Student: The target is a helix-turn-helix transcriptional regulator from Demequina: MPPRRTRPRDLGSDWPDRVVDDPAGEVARRIAVALRTATAGLSLRQVAEATGVNYTTVRDVLLGNTFGDSITISRLEIGLGVALWPADFTAAAARRRGVADDAEAP

The starting binder is a nanobody, numbered sequentially along its chain: QLQLVESGGGLVQAGGSLRLSCTASGSSYHMGWFRQGPGKEREFVAVINVRSGDTYYVDSVKGRFTISRDNAKNTLYLQMNSLKSEDTAVYYCAAQRFFGLFDWDYWGKGTRVTVSS

Here is the predicted structure of the unmutated complex.
Amino acid sequence: MPPRRTRPRDLGSDWPDRVVDDPAGEVARRIAVALRTATAGLSLRQVAEATGVNYTTVRDVLLGNTFGDSITISRLEIGLGVALWPADFTAAAARRRGVADDAEAP
Amino acid sequence: QLQLVESGGGLVQAGGSLRLSCTASGSSYHMGWFRQGPGKEREFVAVINVRSGDTYYVDSVKGRFTISRDNAKNTLYLQMNSLKSEDTAVYYCAAQRFFGLFDWDYWGKGTRVTVSS
């Protein structure tokens, strides 16, 4: 049997209200929240029509059931005219990794 | 229960401005404005994410309308500038208290805006 896929919502709790400690999970959470704001006035089918993204995929990104791949995120951003990728968060997370790089000390 | 009370509607000449207010009895995830013109379906106007401050507008109002919120007063605003006759509608405040798929859980009773030429 193939291994169970980890969902973004499984990396935290109370999706999407609670911050996710895992940076990839938190990226997915921030994308989902931004996507919900950008689609607040649309049905899932209208989102699919505007973006070319299957409505089931849109729903799954919003619910944290799947990570959006670069093709999906690009189509959502272009079709909706918004930025969804949380660039400030990923830049800050990258800096924190560099500052906290002393894990060889037991 | 979240209660929403709109105010600020009225009669205004084309090219004029009007500011709508909506007082909420509690906090929410998103707040927004919808409108329903004569003989038309209710349509989305603008939304604000309460936590991030991110906003989104329907294309027909971009650059003319501004949604904002006073978190301390739990009050949502819609500043409407350069009004046109097609902006004539009943305007509804709406809130999404919990994250959900495209459902708006709470609605005000609406405030009427009439734009005359």
């Amino acid at each position: 049997m193939p291994p169970r896929r980890t969902r973004p919502r499984d990396l935290g709790s109370d999706w999407p209200d609670r911050v996710v400690d895992d940076p990839a999970g938190e990226v997915a959470r921030r994308i989902a929240v931004a996507l919900r704001t950008a689609t607040a006035g649309l049905s899932l089918r209208q989102v699919a029509e505007a973006t070319g993204v299957n409505y089931t995929t849109v729903r799954d990104v919003l619910l944290g059931n799947t990570f959006g791949d670069s093709i999906t995120i690009s189509r959502l951003e272009i079709g909706l005219g918004v930025a969804l990728w949380p660039a400030d968060f990923t830049a800050a997370a990258a800096r924190r990794r560099g500052v906290a790089d002393d894990a060889e000390a037991p | 229960q979240l209660q929403l009370v709109e105010s600020g509607g009225g009669l205004v000449q084309a090219g004029g401005s009007l500011r709508l207010s909506c007082t909420a009895s509690g906090s929410s995830y998103h707040m927004g404005w919808f409108r329903q013109g004569p003989g038309k379906e209710r349509e989305f106007v603008a939304v604000i994410n309460v936590r991030s401050g991110d906003t989104y507008y329907v294309d027909s109002v971009k650059g003319r309308f501004t949604i904002s919120r006073d978190n301390a007063k739990n009050t949502l605003y819609l500043q409407m500038n350069s009004l046109k006759s097609e902006d004539t509608a009943v305007y509804y405040c709406a809130a999404q208290r919990f994250f959900g798929l495209f459902d708006w859980d709470y609605w005000g009773k609406g405030t009427r805006v009439t734009v005359s030429s």

Where do they meet?

Tutor: Mainly along a target helix bearing V33, R36, T37, A38 and A40, with P16, D17, L62, L63 and L80 also involved. The structures are modeled, so read every effect on binding as a prediction, not a measurement.

Student: What does Y to F at position 29 of the binder do?

Tutor: It is expected to reduce affinity. Y29 rests against target V33, while the F29 design cannot be placed reliably. Only a hydroxyl is removed, and the contacts don't explain why that matters.

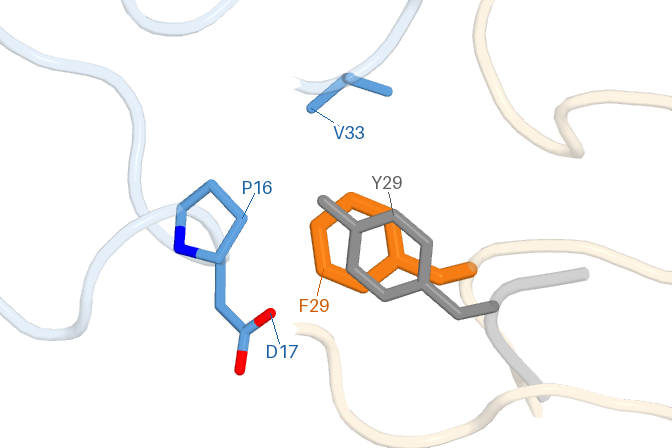
Y to F at position 29 near target P16, D17 and V33, with the old side chain gray, the new one orange and target residues blue. These views use one predicted model apiece and draw its polar contacts as dashes; the description keeps to bonds found in a majority of the models.

Student: And F to L at position 102?

Tutor: Predicted binding is weaker. F102 lies against target L44, and with leucine the binding geometry is uncertain. The smaller side chain may fill that space less well.

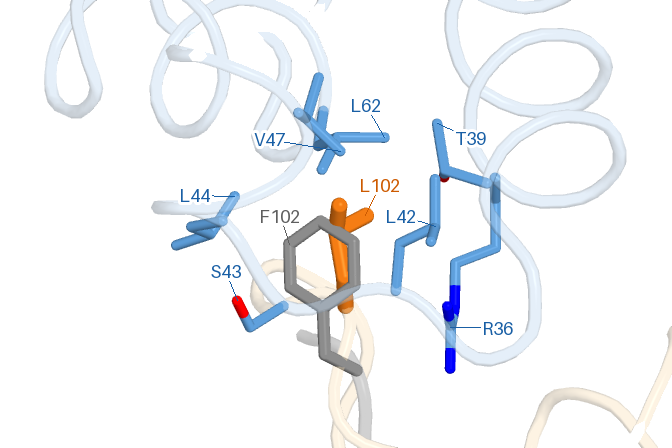
F to L at position 102, with target residues including R36, L44 and L62.

Student: How about Q to R at position 96?

Tutor: The calculation disfavors it. Q96 hydrogen-bonds to target R36. Arginine would plausibly bring two positive charges together, though there is no dependable model of this complex to show it.

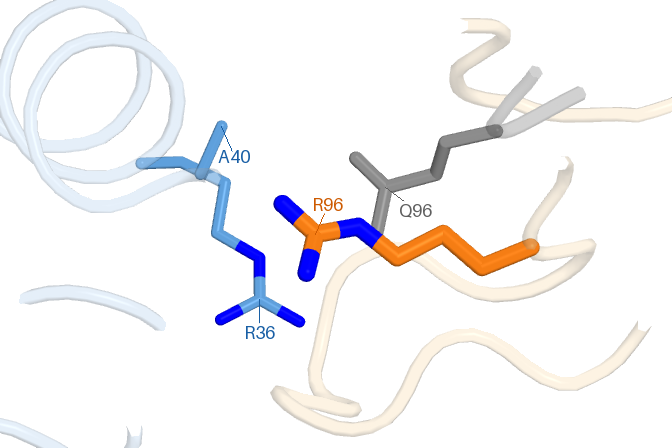
Q to R at position 96, with target R36 and A40.

Student: What about the opposite charge, Q to D at position 96?

Tutor: That is also expected to hurt, and its placement is unsettled. Charge alone therefore seems an incomplete explanation. Aspartate may be too short to reproduce glutamine's bond to target R36.

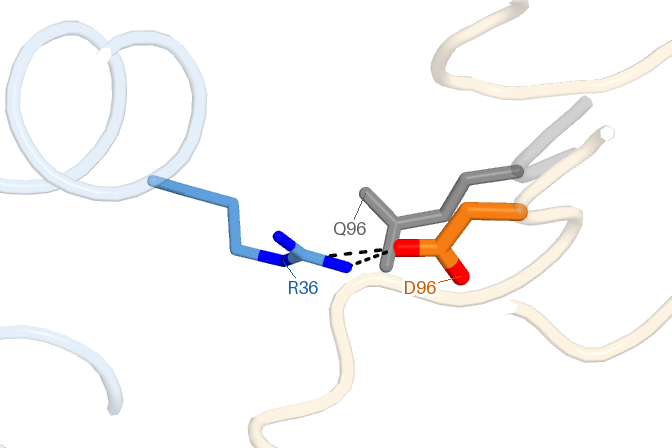
Q to D at position 96, with target R36.

Student: What happens with H to R at position 30?

Tutor: The design is inferior by the score. H30 sits against target R36 and T37 and hydrogen-bonds to T37. Arginine yields no trustworthy arrangement, perhaps because it is long and positive beside target R36.

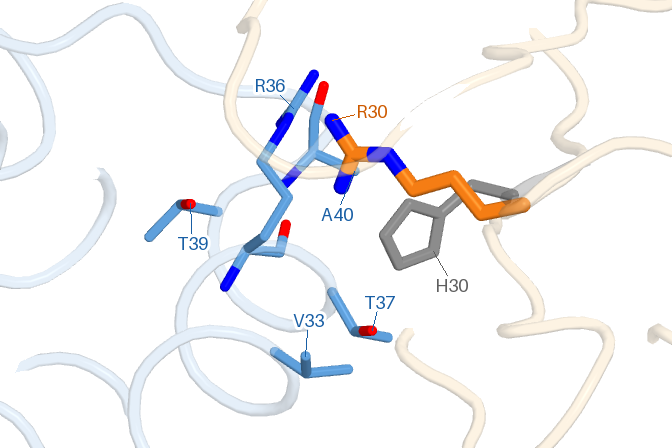
H to R at position 30, overlaid on the parent's pose, with target residues including R36 and T37.

Student: And V to Q at position 47?

Tutor: Affinity is expected to fall. V47 nestles against target T37 and A40. A longer, polar side chain probably suits that compact patch poorly, but the new contacts cannot be assigned with confidence.

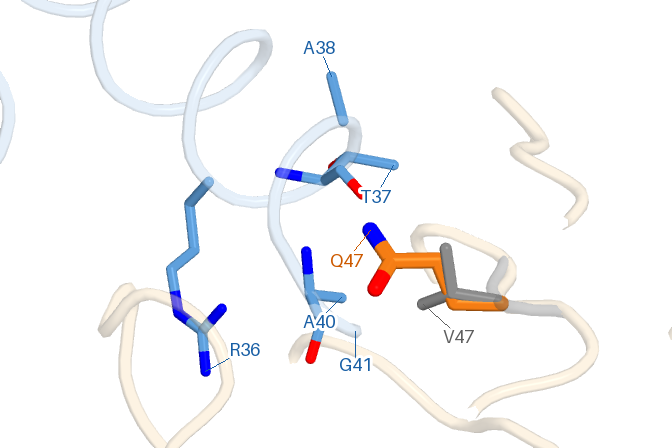
V to Q at position 47, overlaid on the parent's pose, with target residues including T37 and A40.

Student: What does D to T at position 54 do?

Tutor: It is disfavored by the calculation. D54 only grazes target T37, yet with threonine the binder finds no convincing placement. The contacts leave this unexplained.

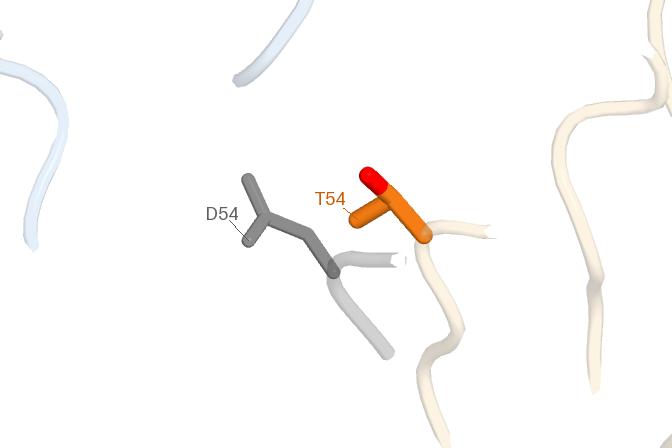
D to T at position 54, with no target residue close enough to draw.

Student: How does Y to N at position 29 fare?

Tutor: Predicted binding is weaker, so the starting design remains the parent. Asparagine lacks the ring that tyrosine offers target V33, although the new complex is too uncertain to establish that as the cause.

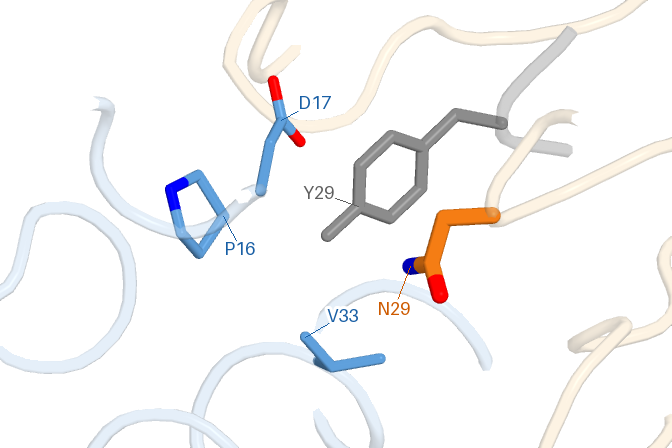
Y to N at position 29, with target P16, D17 and V33.

Student: And L to D at position 101?

Tutor: It is expected to enhance affinity greatly, and this design becomes the parent. L101 lies against target R59, L62 and L63, whereas D101 hydrogen-bonds through its backbone to target R36. Binder G100 loses its backbone bond to R36, but binder F99 gains one. The binder's F102 also settles against R36, and its N49 against target T37. The benefit may come from this wider rearrangement, since no salt bridge appears for the aspartate.

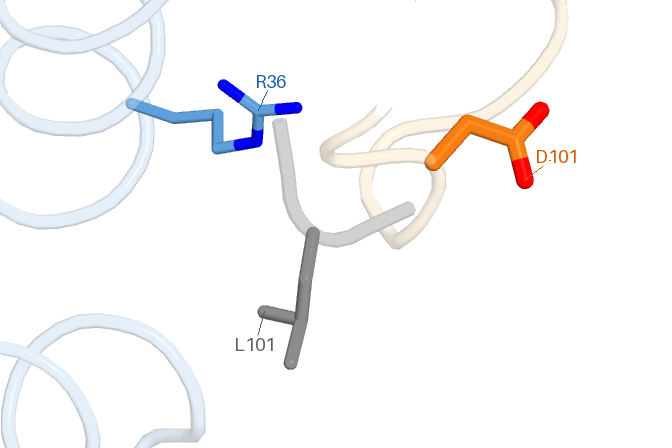
L to D at position 101, with the old binder overlaid on the new pose beside target R36.

Student: What about F to Y at position 99?

Tutor: The design is superior by the score and is carried forward. The ring stays against target P16, R36 and L62, trading A32 for V33, and the backbone bond to R36 persists. A new hydrogen bond reaches the backbone of target L62, presumably from the added hydroxyl.

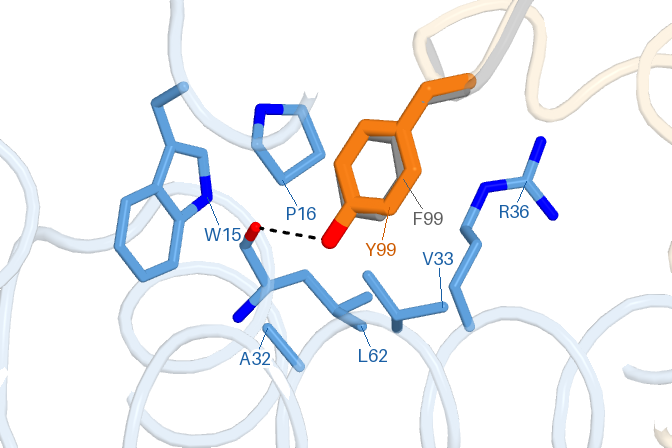
F to Y at position 99, with target residues including P16, R36 and L62.

Student: And Y to D at position 99?

Tutor: Predicted binding is much weaker, so Y99 stays. Aspartate keeps the contact with target P16 and the backbone bond to R36, but gives up the other ring contacts and the bond to L62. It also sits near target D17, where repulsion is likely. A new contact between binder F102 and target L63 does not compensate.

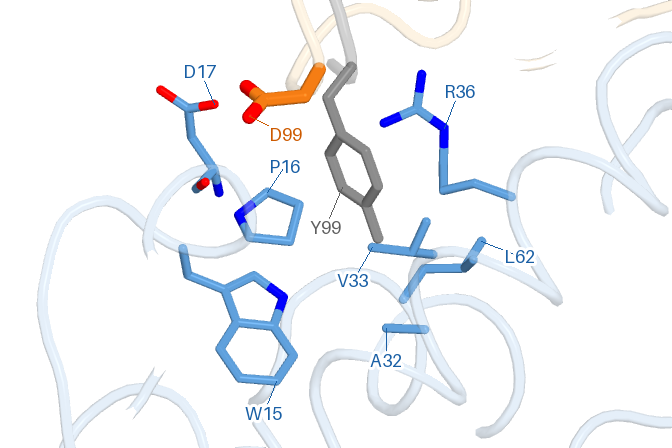
Y to D at position 99, with target residues including P16, D17 and L62.

Student: What comes of G to Y at position 100?

Tutor: It is expected to help, and this design is the new parent. G100 has no consistent contact, while Y100 hydrogen-bonds to the backbone of target W15 and leans on target L63. Tyrosine seems to extend the interface with both polar and nonpolar contact.

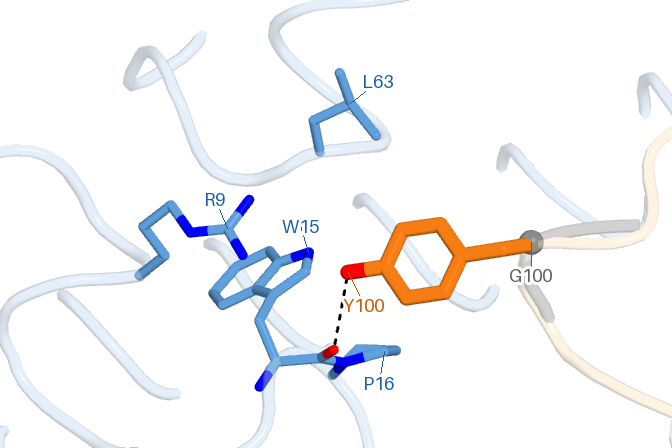
G to Y at position 100, with target R9, W15, P16 and L63.

Student: How about Y to D at position 29?

Tutor: The calculation disfavors it. In this parent Y29 only brushes target V33 and R36, and D29 brushes just R36. Binder Y100 and F102 even gain contacts with target W15 and L63, respectively, so the contacts offer no clear reason.

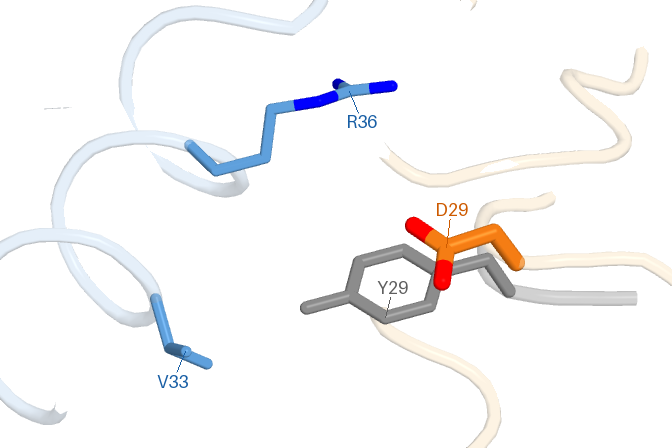
Y to D at position 29, with target V33 and R36.

Student: And Q to K at position 96?

Tutor: It is expected to reduce affinity sharply. Lysine bonds to the backbone of target A40, but loses glutamine's hydrogen bond to target R36 and puts a positive charge beside it. The lost bond and the repulsion probably outweigh the gain.

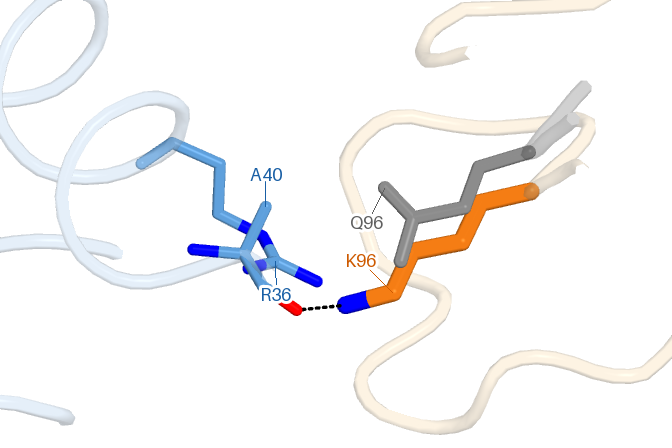
Q to K at position 96, with target R36 and A40.

Student: What does F to M at position 98 do?

Tutor: Predicted binding is essentially unchanged, and the parent keeps F98. Either side chain merely skims target R36, which suggests little is at stake.

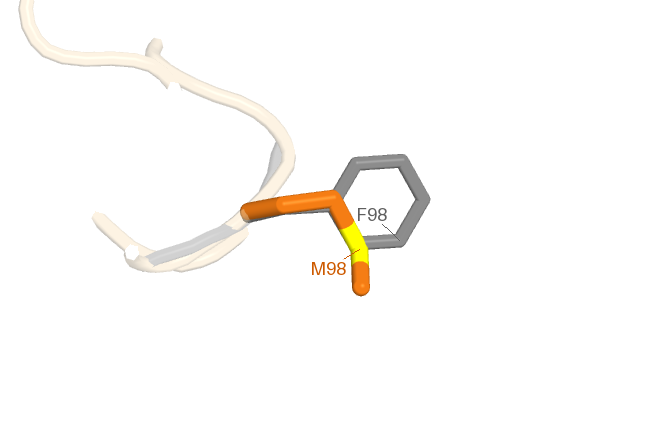
F to M at position 98, with no target residue close enough to draw.

Student: And Y to M at position 56?

Tutor: It is about level by the score, so Y56 stays. Tyrosine contacts target A38 and L80 and hydrogen-bonds to the L80 backbone. Methionine contacts target A38 and V82 without that bond, and binder V47 loses its contact with target T37. The alternative nonpolar packing may offset those losses.

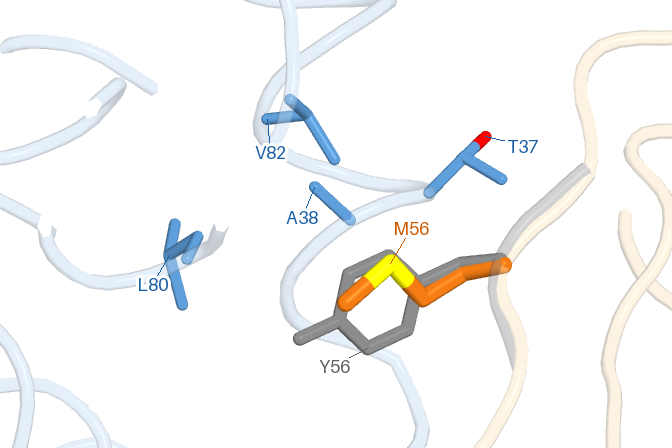
Y to M at position 56, with target T37, A38, L80 and V82.

Student: Which design is best overall?

Tutor: The one combining L to D at position 101, F to Y at position 99 and G to Y at position 100. Its predicted binding is far stronger than the starting design's, and its interface is modeled with confidence.

Its sequence is: QLQLVESGGGLVQAGGSLRLSCTASGSSYHMGWFRQGPGKEREFVAVINVRSGDTYYVDSVKGRFTISRDNAKNTLYLQMNSLKSEDTAVYYCAAQRFYYDFDWDYWGKGTRVTVSS

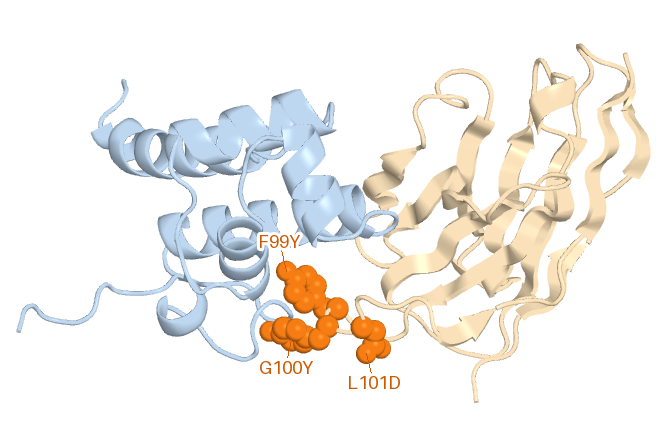
The final complex, with the target pale blue, the binder pale orange and side chains that differ from the start as orange spheres.

Student: So what does this target want from a binder?

Tutor: The predictions favor surrounding target R36, with a neutral glutamine at binder position 96, backbone hydrogen bonds from Y99 and D101, and the rings of H30 and F102. They favor tyrosines at 99 and 100, which pack against the target while bonding to its backbone, and aspartate over leucine at 101. Binder H30 and N49 hydrogen-bond to target T37, binder V47 and W104 cover target A40, and binder R51 forms a salt bridge with target D17, though N49, R51 and W104 are never varied.

Methionine is tolerated at binder positions 56 and 98. The calculation disfavors arginine, lysine or aspartate at 96, arginine at 30, aspartate at 99, glutamine at 47 and leucine at 102. It also prefers keeping binder Y29 and D54, even though their contacts are slight.